The target is Cystatin-B from Sparus aurata: MAASQLLSDISGRTTKYSEDKSVQTTKPKTMDGMPGGWSETSDADKETQWICDQVKSLVQGKTNKIYQEYRAVKYRSQVVAGFNYLFKVCVGGPSYIHVQVYQALPCHGGHLWLSGVQEDKTHDEPLEPISN

The starting binder is a nanobody, numbered sequentially along its chain: QVQLVESGGGLVQAGGSLRLSCAASGSISGIFQMGWYRQAPGKQRELVAAIYLLGYIYYADSVKGRFTISRDNAKNTVYLQMNSLKPGDTAVYYCNLNLFAGLGVDGYWGQGTQVTVSS

Backbone model:
């Protein structure tokens, strides 16, 4: 099962678990079809901030800016042959950017790639997939 | 470095159950994911089940509904509950841990545990 074939034809199926330990109320999420639909918008957390942090240098190179504040506040995710992540990132006061990241399946190294950046976003502006 | 120790394999009759465990130890810091692969004689290793980032879980079609992957983060341990076992599930089962470091991933593998399902 090659990831390149999965990208062109089929995504895997998955069920997401909450990793919070003391309270077990979270249901697993299921990976749906190929390509899967985008999730609803959710609040960012430590794991999503970590994903965002990995591409920060690439984002700054693409926007030609150095961000002192770079905090993910919202995200959406999508199952493909791998995973897409879409973030709303606070970059200072009322300023936000949208950042899209692709993650390859583990059998292809699980590498993270910056797919796109949109600048000049507002707090309430909806997270929409970034084309080109 | 990370070391993975699988346990729980063995010989079981078709229709039976086994629970595999994989305990990770060593220098584990940061974000990681764990999963199970299997390899039957003369075949390529295939992904059976994995817990990805954000808690997404994958199951191969051949095991969906019969196998359940779970994780105990306090113990850095992943489990594979294998129900309704079939002779086609016979394989060496390998635990995998992918440790994320920057944009890259360091992969670790256990030595494998044999599962044999007799008719």
């Amino acid at each position: 099962m090659a990831a390149s074939q999965l990208l062109s034809d089929i995504s895997g199926r998955t069920t997401k678990y909450s990793e919070d330990k003391s309270v077990q109320t979270t249901k697993p999420k299921t990976m749906d079809g190929m390509p899967g639909g985008w999730s609803e918008t959710s609040d960012a957390d430590k794991e999503t901030q970590w994903i965002c942090d990995q591409v920060k240098s690439l984002v700054q190179g693409k926007t030609n800016k150095i961000y002192q504040e770079y905090r993910a506040v919202k995200y959406r995710s999508q199952v493909v042959a791998g995973f897409n992540y879409l973030f709303k990132v606070c970059v200072g006061g009322p300023s936000y950017i949208h950042v899209q990241v692709y993650q390859a399946l583990p059998c292809h190294g699980g590498h993270l790639w910056l797919s796109g950046v949109q600048e000049d976003k507002t707090h309430d502006e909806p997270l929409e997939p970034i084309s080109n | 470095q990370v070391q993975l120790v699988e346990s729980g394999g063995g010989l079981v009759q078709a229709g039976g159950s086994l629970r595999l465990s994989c305990a990770a130890s060593g220098s584990i810091s940061g974000i990681f994911q764990m999963g199970w692969y299997r390899q039957a004689p003369g075949k390529q290793r295939e992904l059976v089940a994995a817990i990805y980032l954000l808690g997404y879980i994958y199951y191969a079609d051949s095991v969906k509904g019969r196998f359940t992957i779970s994780r105990d983060n306090a113990k850095n341990t992943v489990y594979l509950q294998m129900n309704s076992l079939k002779p086609g599930d016979t394989a060496v089962y390998y635990c995998n841990l992918n440790l994320f470091a920057g944009l890259g991933v360091d992969g670790y593998w256990g030595q494998g545990t044999q599962v044999t399902v007799s008719s």

All structures and binding outcomes here are computed predictions, not measurements.

## Mutant 1

Q: What does L53N+G102N+G104T do to the starting nanobody?

A: It is predicted to be very harmful. Binder L53, in CDR2, lies against the target's helical E47 and I51, while the two CDR3 glycines only graze the target, G102 at Q54 and L112 and G104 at H111. The mutant has no reliable pose, so the responsible swap is unclear. The starting design remains the baseline.

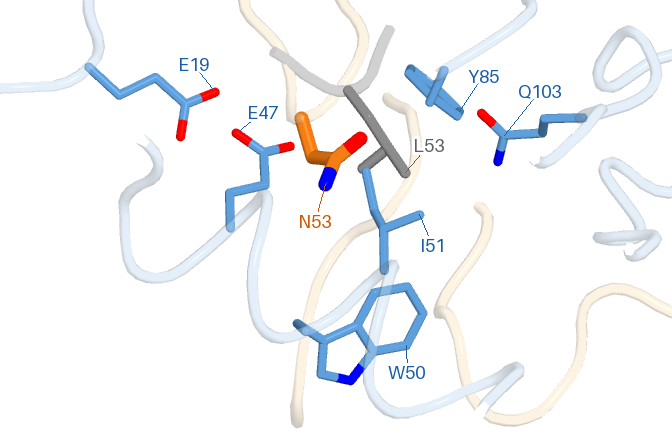
L53N is shown near target E47, W50 and I51, with the old side chain gray, the new one orange and target residues blue. Dashes in these pictures mark polar contacts in a single prediction; some don't hold up in repeat predictions, and the text doesn't count them.

## Mutant 2

Q: How does F100Y+G104T, in CDR3, compare with the baseline?

A: It is expected to enhance affinity and becomes the new baseline. Binder Y100 keeps phenylalanine's packing on target W50 and Q103, reaches L112 and hydrogen-bonds to Q103. Binder T104 hydrogen-bonds to the backbone of target G109. Both swaps add a hydroxyl, and either new bond may contribute. As the pose shifts, binder Y52 gains target L105, and binder L54 trades packing on target T48 for a backbone hydrogen bond to K29.

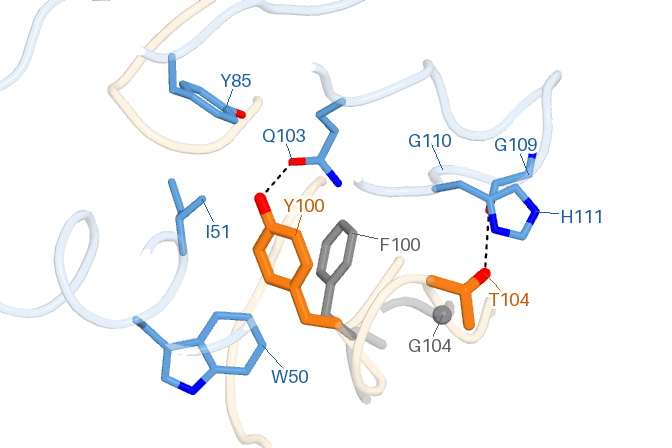
F100Y+G104T is shown with target W50, Q103 and G109.

## Mutant 3

Q: What follows from Y52W+L54I+L103V?

A: A large loss of affinity is expected, so the baseline stays. Binder Y52 rests on target M31, F83, L105 and P106, and binder L54 on target Y75 and Y85. Binder L103 touches target L58 and L112 and pairs backbones with L112. The mutant cannot be placed confidently. All three swaps keep their chemical class, which suggests that shape matters at one or more of these sites.

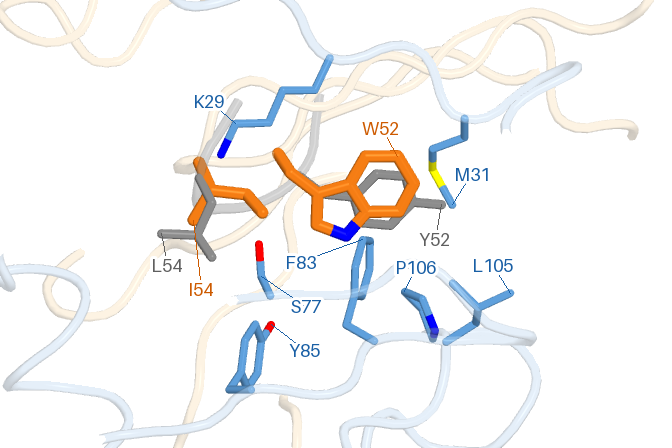
Y52W+L54I is shown among target M31, F83, Y85 and P106.

## Mutant 4

Q: What is the effect of L54Q+V105N?

A: The pair is predicted to be very harmful and is dropped. Two hydrophobic binder residues become amides: L54, against the target's strand residues Y75 and Y85, and V105, against target G110. No dependable pose emerges. Glutamine may suit the aromatic patch less well than leucine, though the swaps cannot be separated.

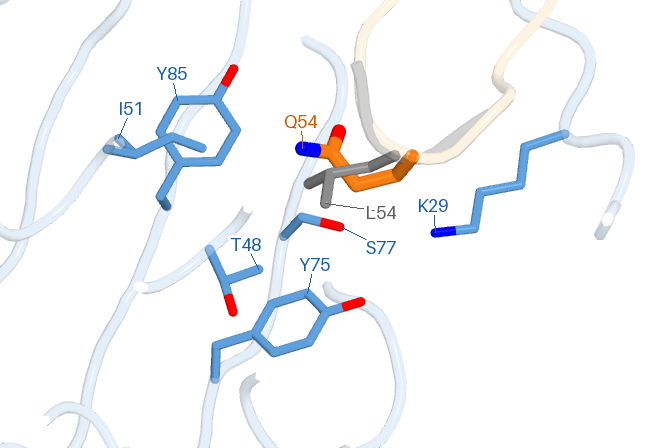
L54Q is shown near target K29, Y75 and Y85.

## Mutant 5

Q: How does the binder fare with Y56M+V105T?

A: Affinity is expected to fall sharply, and the baseline stands. Binder Y56 contacts target K29, M31, S77, V79 and F83 and hydrogen-bonds to S77. Methionine has neither its ring nor its hydroxyl. That seems a greater loss than making binder V105 more polar beside target G110, but without a trustworthy pose this is only an inference.

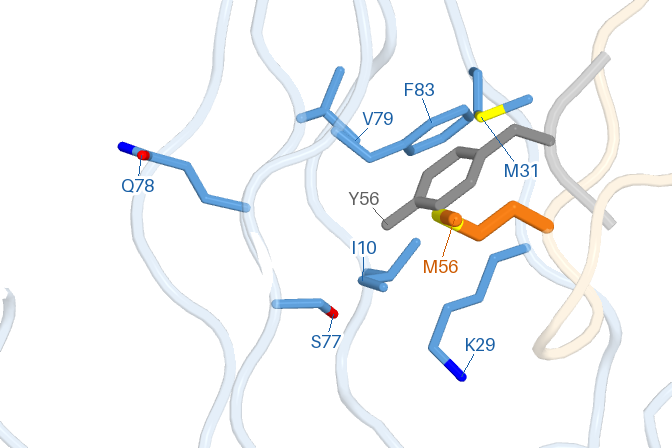
Y56M is shown with target M31, S77, V79 and F83.

## Mutant 6

Q: What happens with L54E+Y56D+I57L, all in CDR2?

A: This set is predicted to be severely harmful and is not kept. It puts negative charges at binder positions 54 and 56, which face a largely nonpolar surface including target Y75, V79, F83 and Y85. Burying them there would probably be costly. Binder I57, which pairs its backbone with target K29 and M31, changes too, and the complex has no clear arrangement.

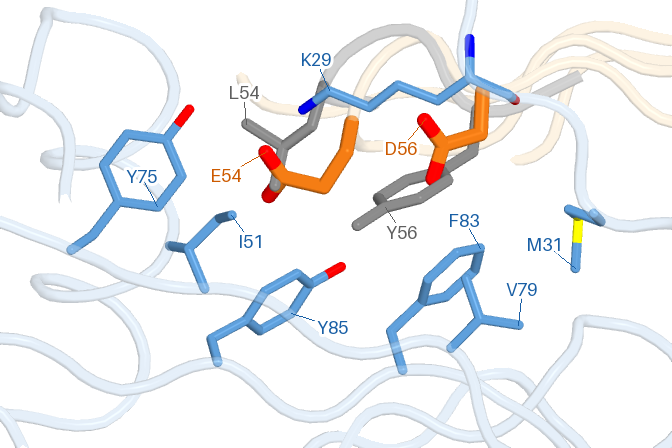
L54E+Y56D is shown beside target Y75, V79, F83 and Y85.

## Mutant 7

Q: What does L54H+T104G do?

A: It is expected to reduce affinity greatly, leaving the baseline in place. Binder H54 hydrogen-bonds to target Y85, packs against E47, T48 and Y85, and moves its backbone bond from K29 to E47, but it loses Y75. Glycine at binder position 104 gives up the bond to target G109.

In the shifted pose, binder F32 leaves target F83, Q103 and P106. Binder I31 gains target E47 and W50, and binder V105 pairs backbones with target G109, but these gains apparently fail to compensate.

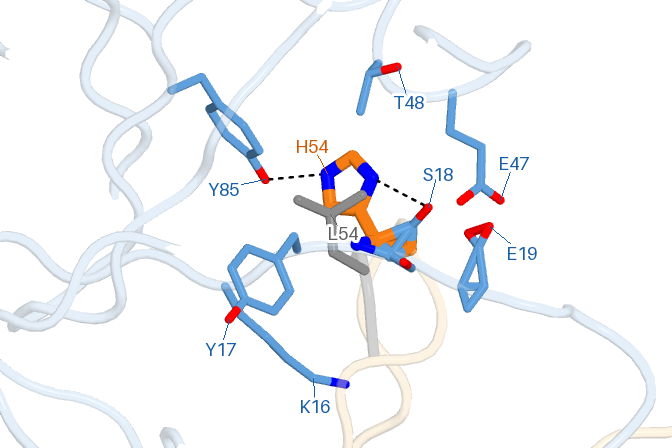
L54H is shown with target E47, T48 and Y85.

## Mutant 8

Q: What is the outcome of N98D+G107S, in CDR3?

A: It is predicted to be harmful and is set aside. Binder N98 sits against target P106, which aspartate only brushes. Binder position 107 has no lasting contact either way. The pose moves, and binder F32 again loses target F83, Q103 and P106. That loss may outweigh the gains, which include a hydrogen bond from binder Q33 to target Q103.

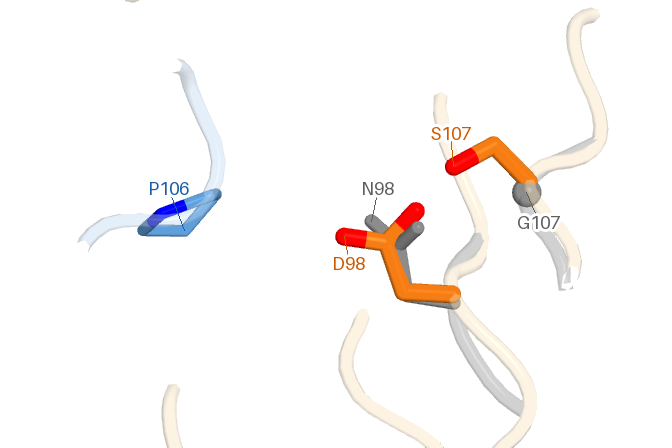
N98D+G107S is shown with target P106.

## Mutant 9

Q: How does L54Q+G102Q compare with the baseline?

A: It is expected to reduce affinity steeply, so nothing is carried forward. Binder L54 again becomes polar beside target Y75 and Y85, and binder G102 gains a side chain near target Q54 and L112. No convincing pose results. The same outcome with two different partners casts suspicion on L54Q without clearing G102Q.

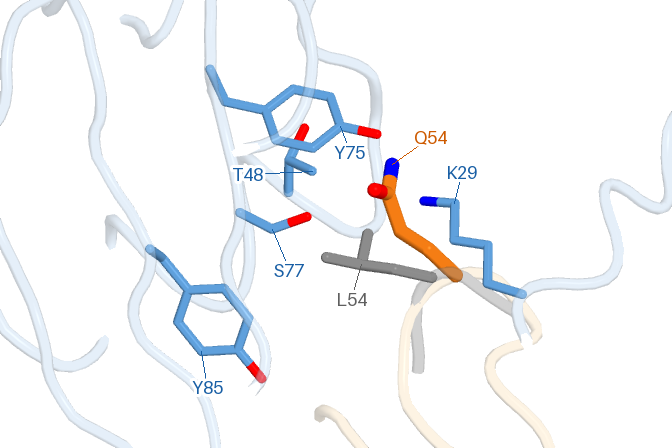
L54Q is shown alongside target T48, Y75 and Y85.

## Mutant 10

Q: What comes of Y52G+G102Y?

A: The prediction is that it is very harmful, and the baseline holds. Glycine at binder position 52 removes the ring that covers target M31, F83, L105 and P106. Tyrosine at binder position 102 adds bulk near target Q54 and L112. The pose is unresolved, and either lost packing or crowding could be the cause.

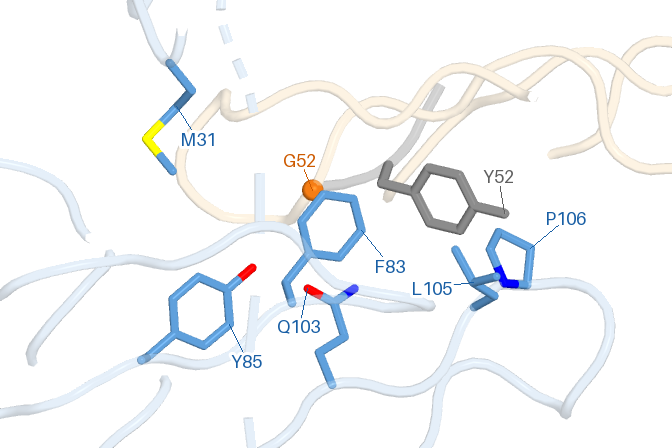
Y52G is shown among target M31, F83, L105 and P106.

## Mutant 11

Q: What does I51Y+L53S, in CDR2, do to the binder?

A: It is predicted to be helpful and becomes the baseline. Binder position 51 makes no steady contact before or after, and binder S53 keeps target E47 while losing target I51. The pose adjusts: binder Y100 gains target I51 and Q54, binder S29 meets target W50, and binder V105 slips off target G110. The smaller serine may let Y100 settle against the helix, though neither swap is tested alone.

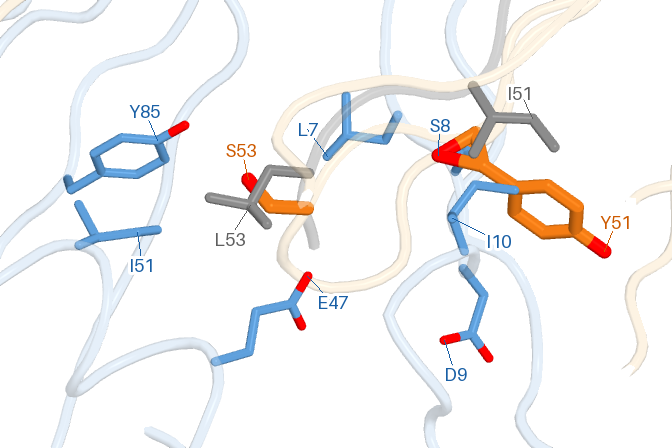
I51Y+L53S is shown near target E47, I51 and Y85.

## Mutant 12

Q: What is the effect of S29D+Y59D+L99R, one swap in each CDR?

A: Affinity is expected to be enhanced, and this mutant is the new baseline. Binder D29 lies against target W50, just as serine does. Binder positions 59 and 99 have no persistent target contact in either form. The contacts do not explain the gain.

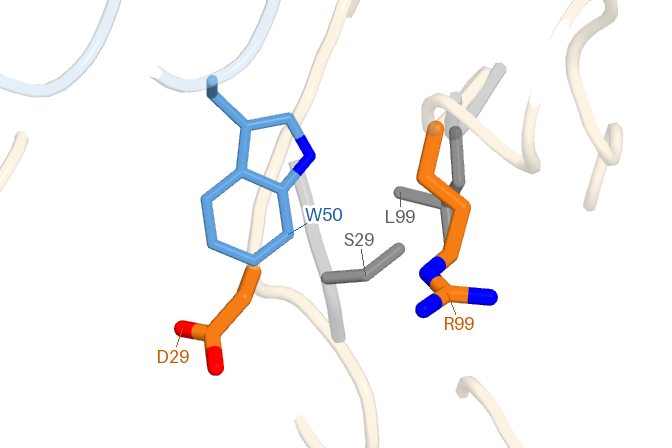
S29D+L99R is shown with target W50.

## Mutant 13

Q: How does the binder respond to M34L+G107D?

A: The pair is predicted to be harmless, with affinity about unchanged, and is not adopted. Neither binder position, 34 in CDR1 or 107 in CDR3, holds a contact before or after, which may explain the tolerance. The pose shifts and binder I57 loses target T30, at no evident cost.

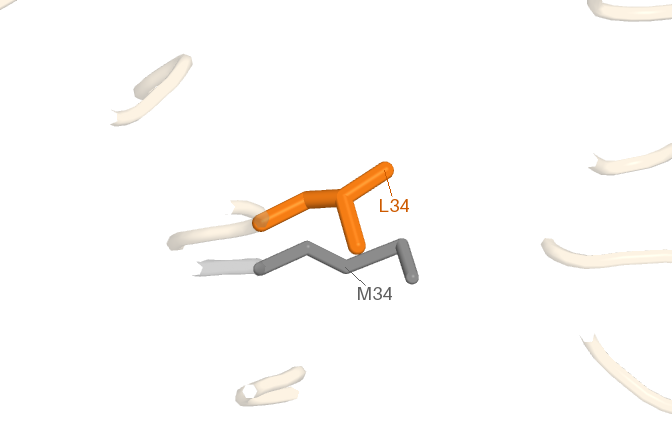
M34L is shown with no target residue close enough to be drawn.

## Mutant 14

Q: What happens when D29S+Y51I+S53L restores three starting residues?

A: A large reduction in affinity is expected, so the baseline is retained. Binder position 29 loses target W50, and binder position 51 loses target P28, which Y51 touches in the current baseline. Binder L53 lies on target W50 and I51 instead of E47. In the altered pose, binder F32 leaves target F83 and Q103, and both it and binder Y100 meet target G110. The three baseline residues appear to support the favored pose as a group.

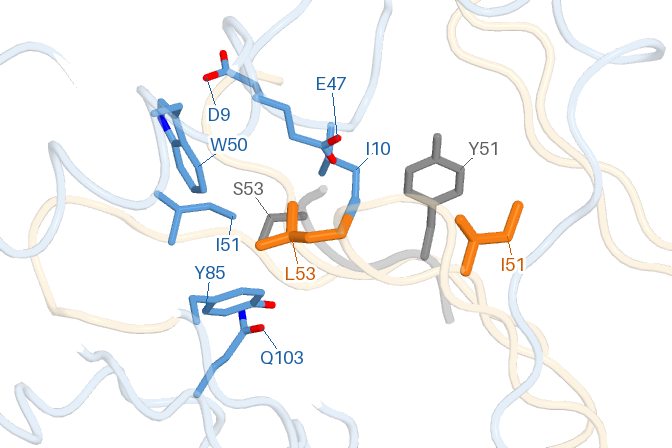
Y51I+S53L is shown with target E47, W50 and I51.

## Mutant 15

Q: What follows from G55N+Y100D?

A: It is predicted to be highly harmful and is discarded. Binder Y100 spans target W50, I51, Q54, Q103 and L112 and hydrogen-bonds to Q103, a reach that short, charged aspartate is unlikely to match. Binder G55 pairs its backbone with target K29, and a side chain could disturb that geometry. With no credible pose, both remain possible causes.

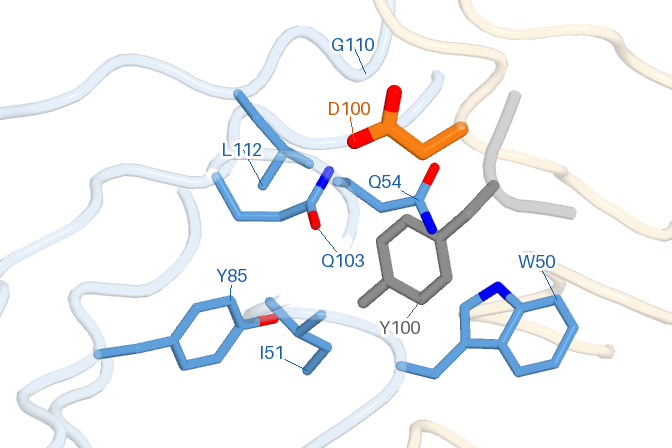
Y100D is shown among target W50, I51, Q54, Q103 and L112.

## Mutant 16

Q: How does F32K+Q33F+V105T fare?

A: It is expected to reduce affinity substantially, and the baseline is unchanged. In CDR1, binder F32 nestles against target F83, Q103 and P106, and binder Q33 also touches P106. Binder V105 now only skims the target. The mutant finds no well-defined pose. Placing a charged lysine on this mostly nonpolar patch is a plausible cause, as is the bulkier ring next door.

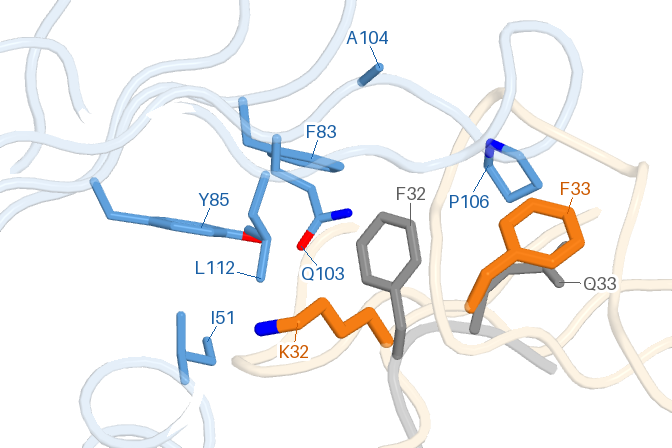
F32K+Q33F is shown near target F83, Q103 and P106.

## Mutant 17

Q: What does F32T+S53V+Y58M do?

A: It is predicted to be very harmful and is not carried forward. Binder T32 only grazes target Q103, losing F83 and P106. Binder V53 touches target F83 instead of E47, and binder M58 keeps target M31 and adds P106. The pose changes, pulling binder L54 off target E47, I51 and Y75. New contacts, including a salt bridge from binder D29 to target K46, seem unable to replace the lost packing.

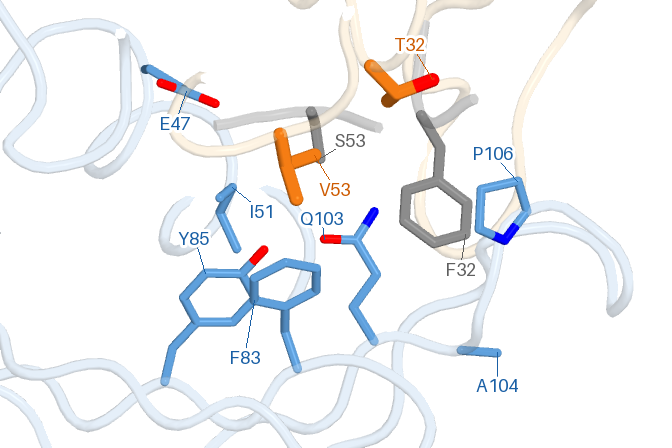
F32T+S53V is shown with target E47, F83, Q103 and P106.

## What the target wants

The best design is mutant 12, which carries S29D+I51Y+L53S+Y59D+L99R+F100Y+G104T. It has a confidently modelled interface and is expected to bind far more strongly than the start.

Its sequence is: QVQLVESGGGLVQAGGSLRLSCAASGSIDGIFQMGWYRQAPGKQRELVAAYYSLGYIYDADSVKGRFTISRDNAKNTVYLQMNSLKPGDTAVYYCNLNRYAGLTVDGYWGQGTQVTVSS

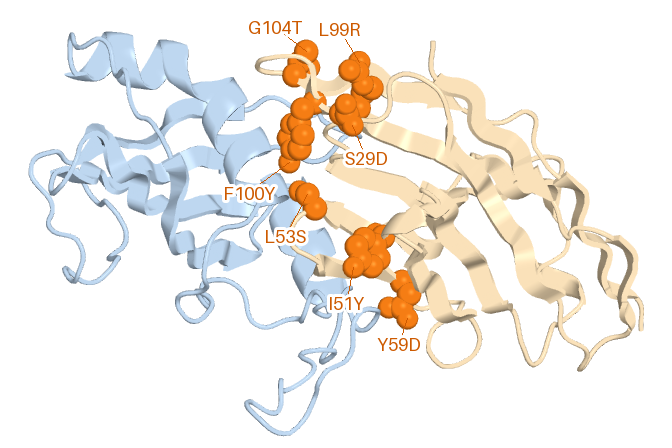
The final complex is shown with the target pale blue, the binder pale orange and side chains that differ from the start as orange spheres.

Every mutant combines swaps, so the preferences at single positions are inferences.

The predictions favor aromatic rings on the target's nonpolar surface around M31, V79, F83 and P106, supplied by binder F32, Y52 and Y56, with Y56 also hydrogen-bonding to target S77. They favor leucine at binder position 54, against target I51, Y75 and Y85, and a small serine at 53, beside target E47. Binder G55 and I57 pair backbones with the target's K29 to M31 loop.

In CDR3, the predictions favor tyrosine at 100, which covers the target helix from W50 to Q54 and hydrogen-bonds to target Q103. They also favor glycine at 102, leucine at 103 against target V55 and L58, and threonine at 104 to bond with the backbone of target G109. Binder Y51, D29, D59 and R99 come with predicted gains whose causes are uncertain.

The predictions argue against removing the rings at binder positions 32, 52, 56 and 100, putting polar or charged residues at 54, or enlarging the glycine at 102. Even conservative swaps at packed positions call for caution, as does any change that draws binder F32 away from target F83 and Q103.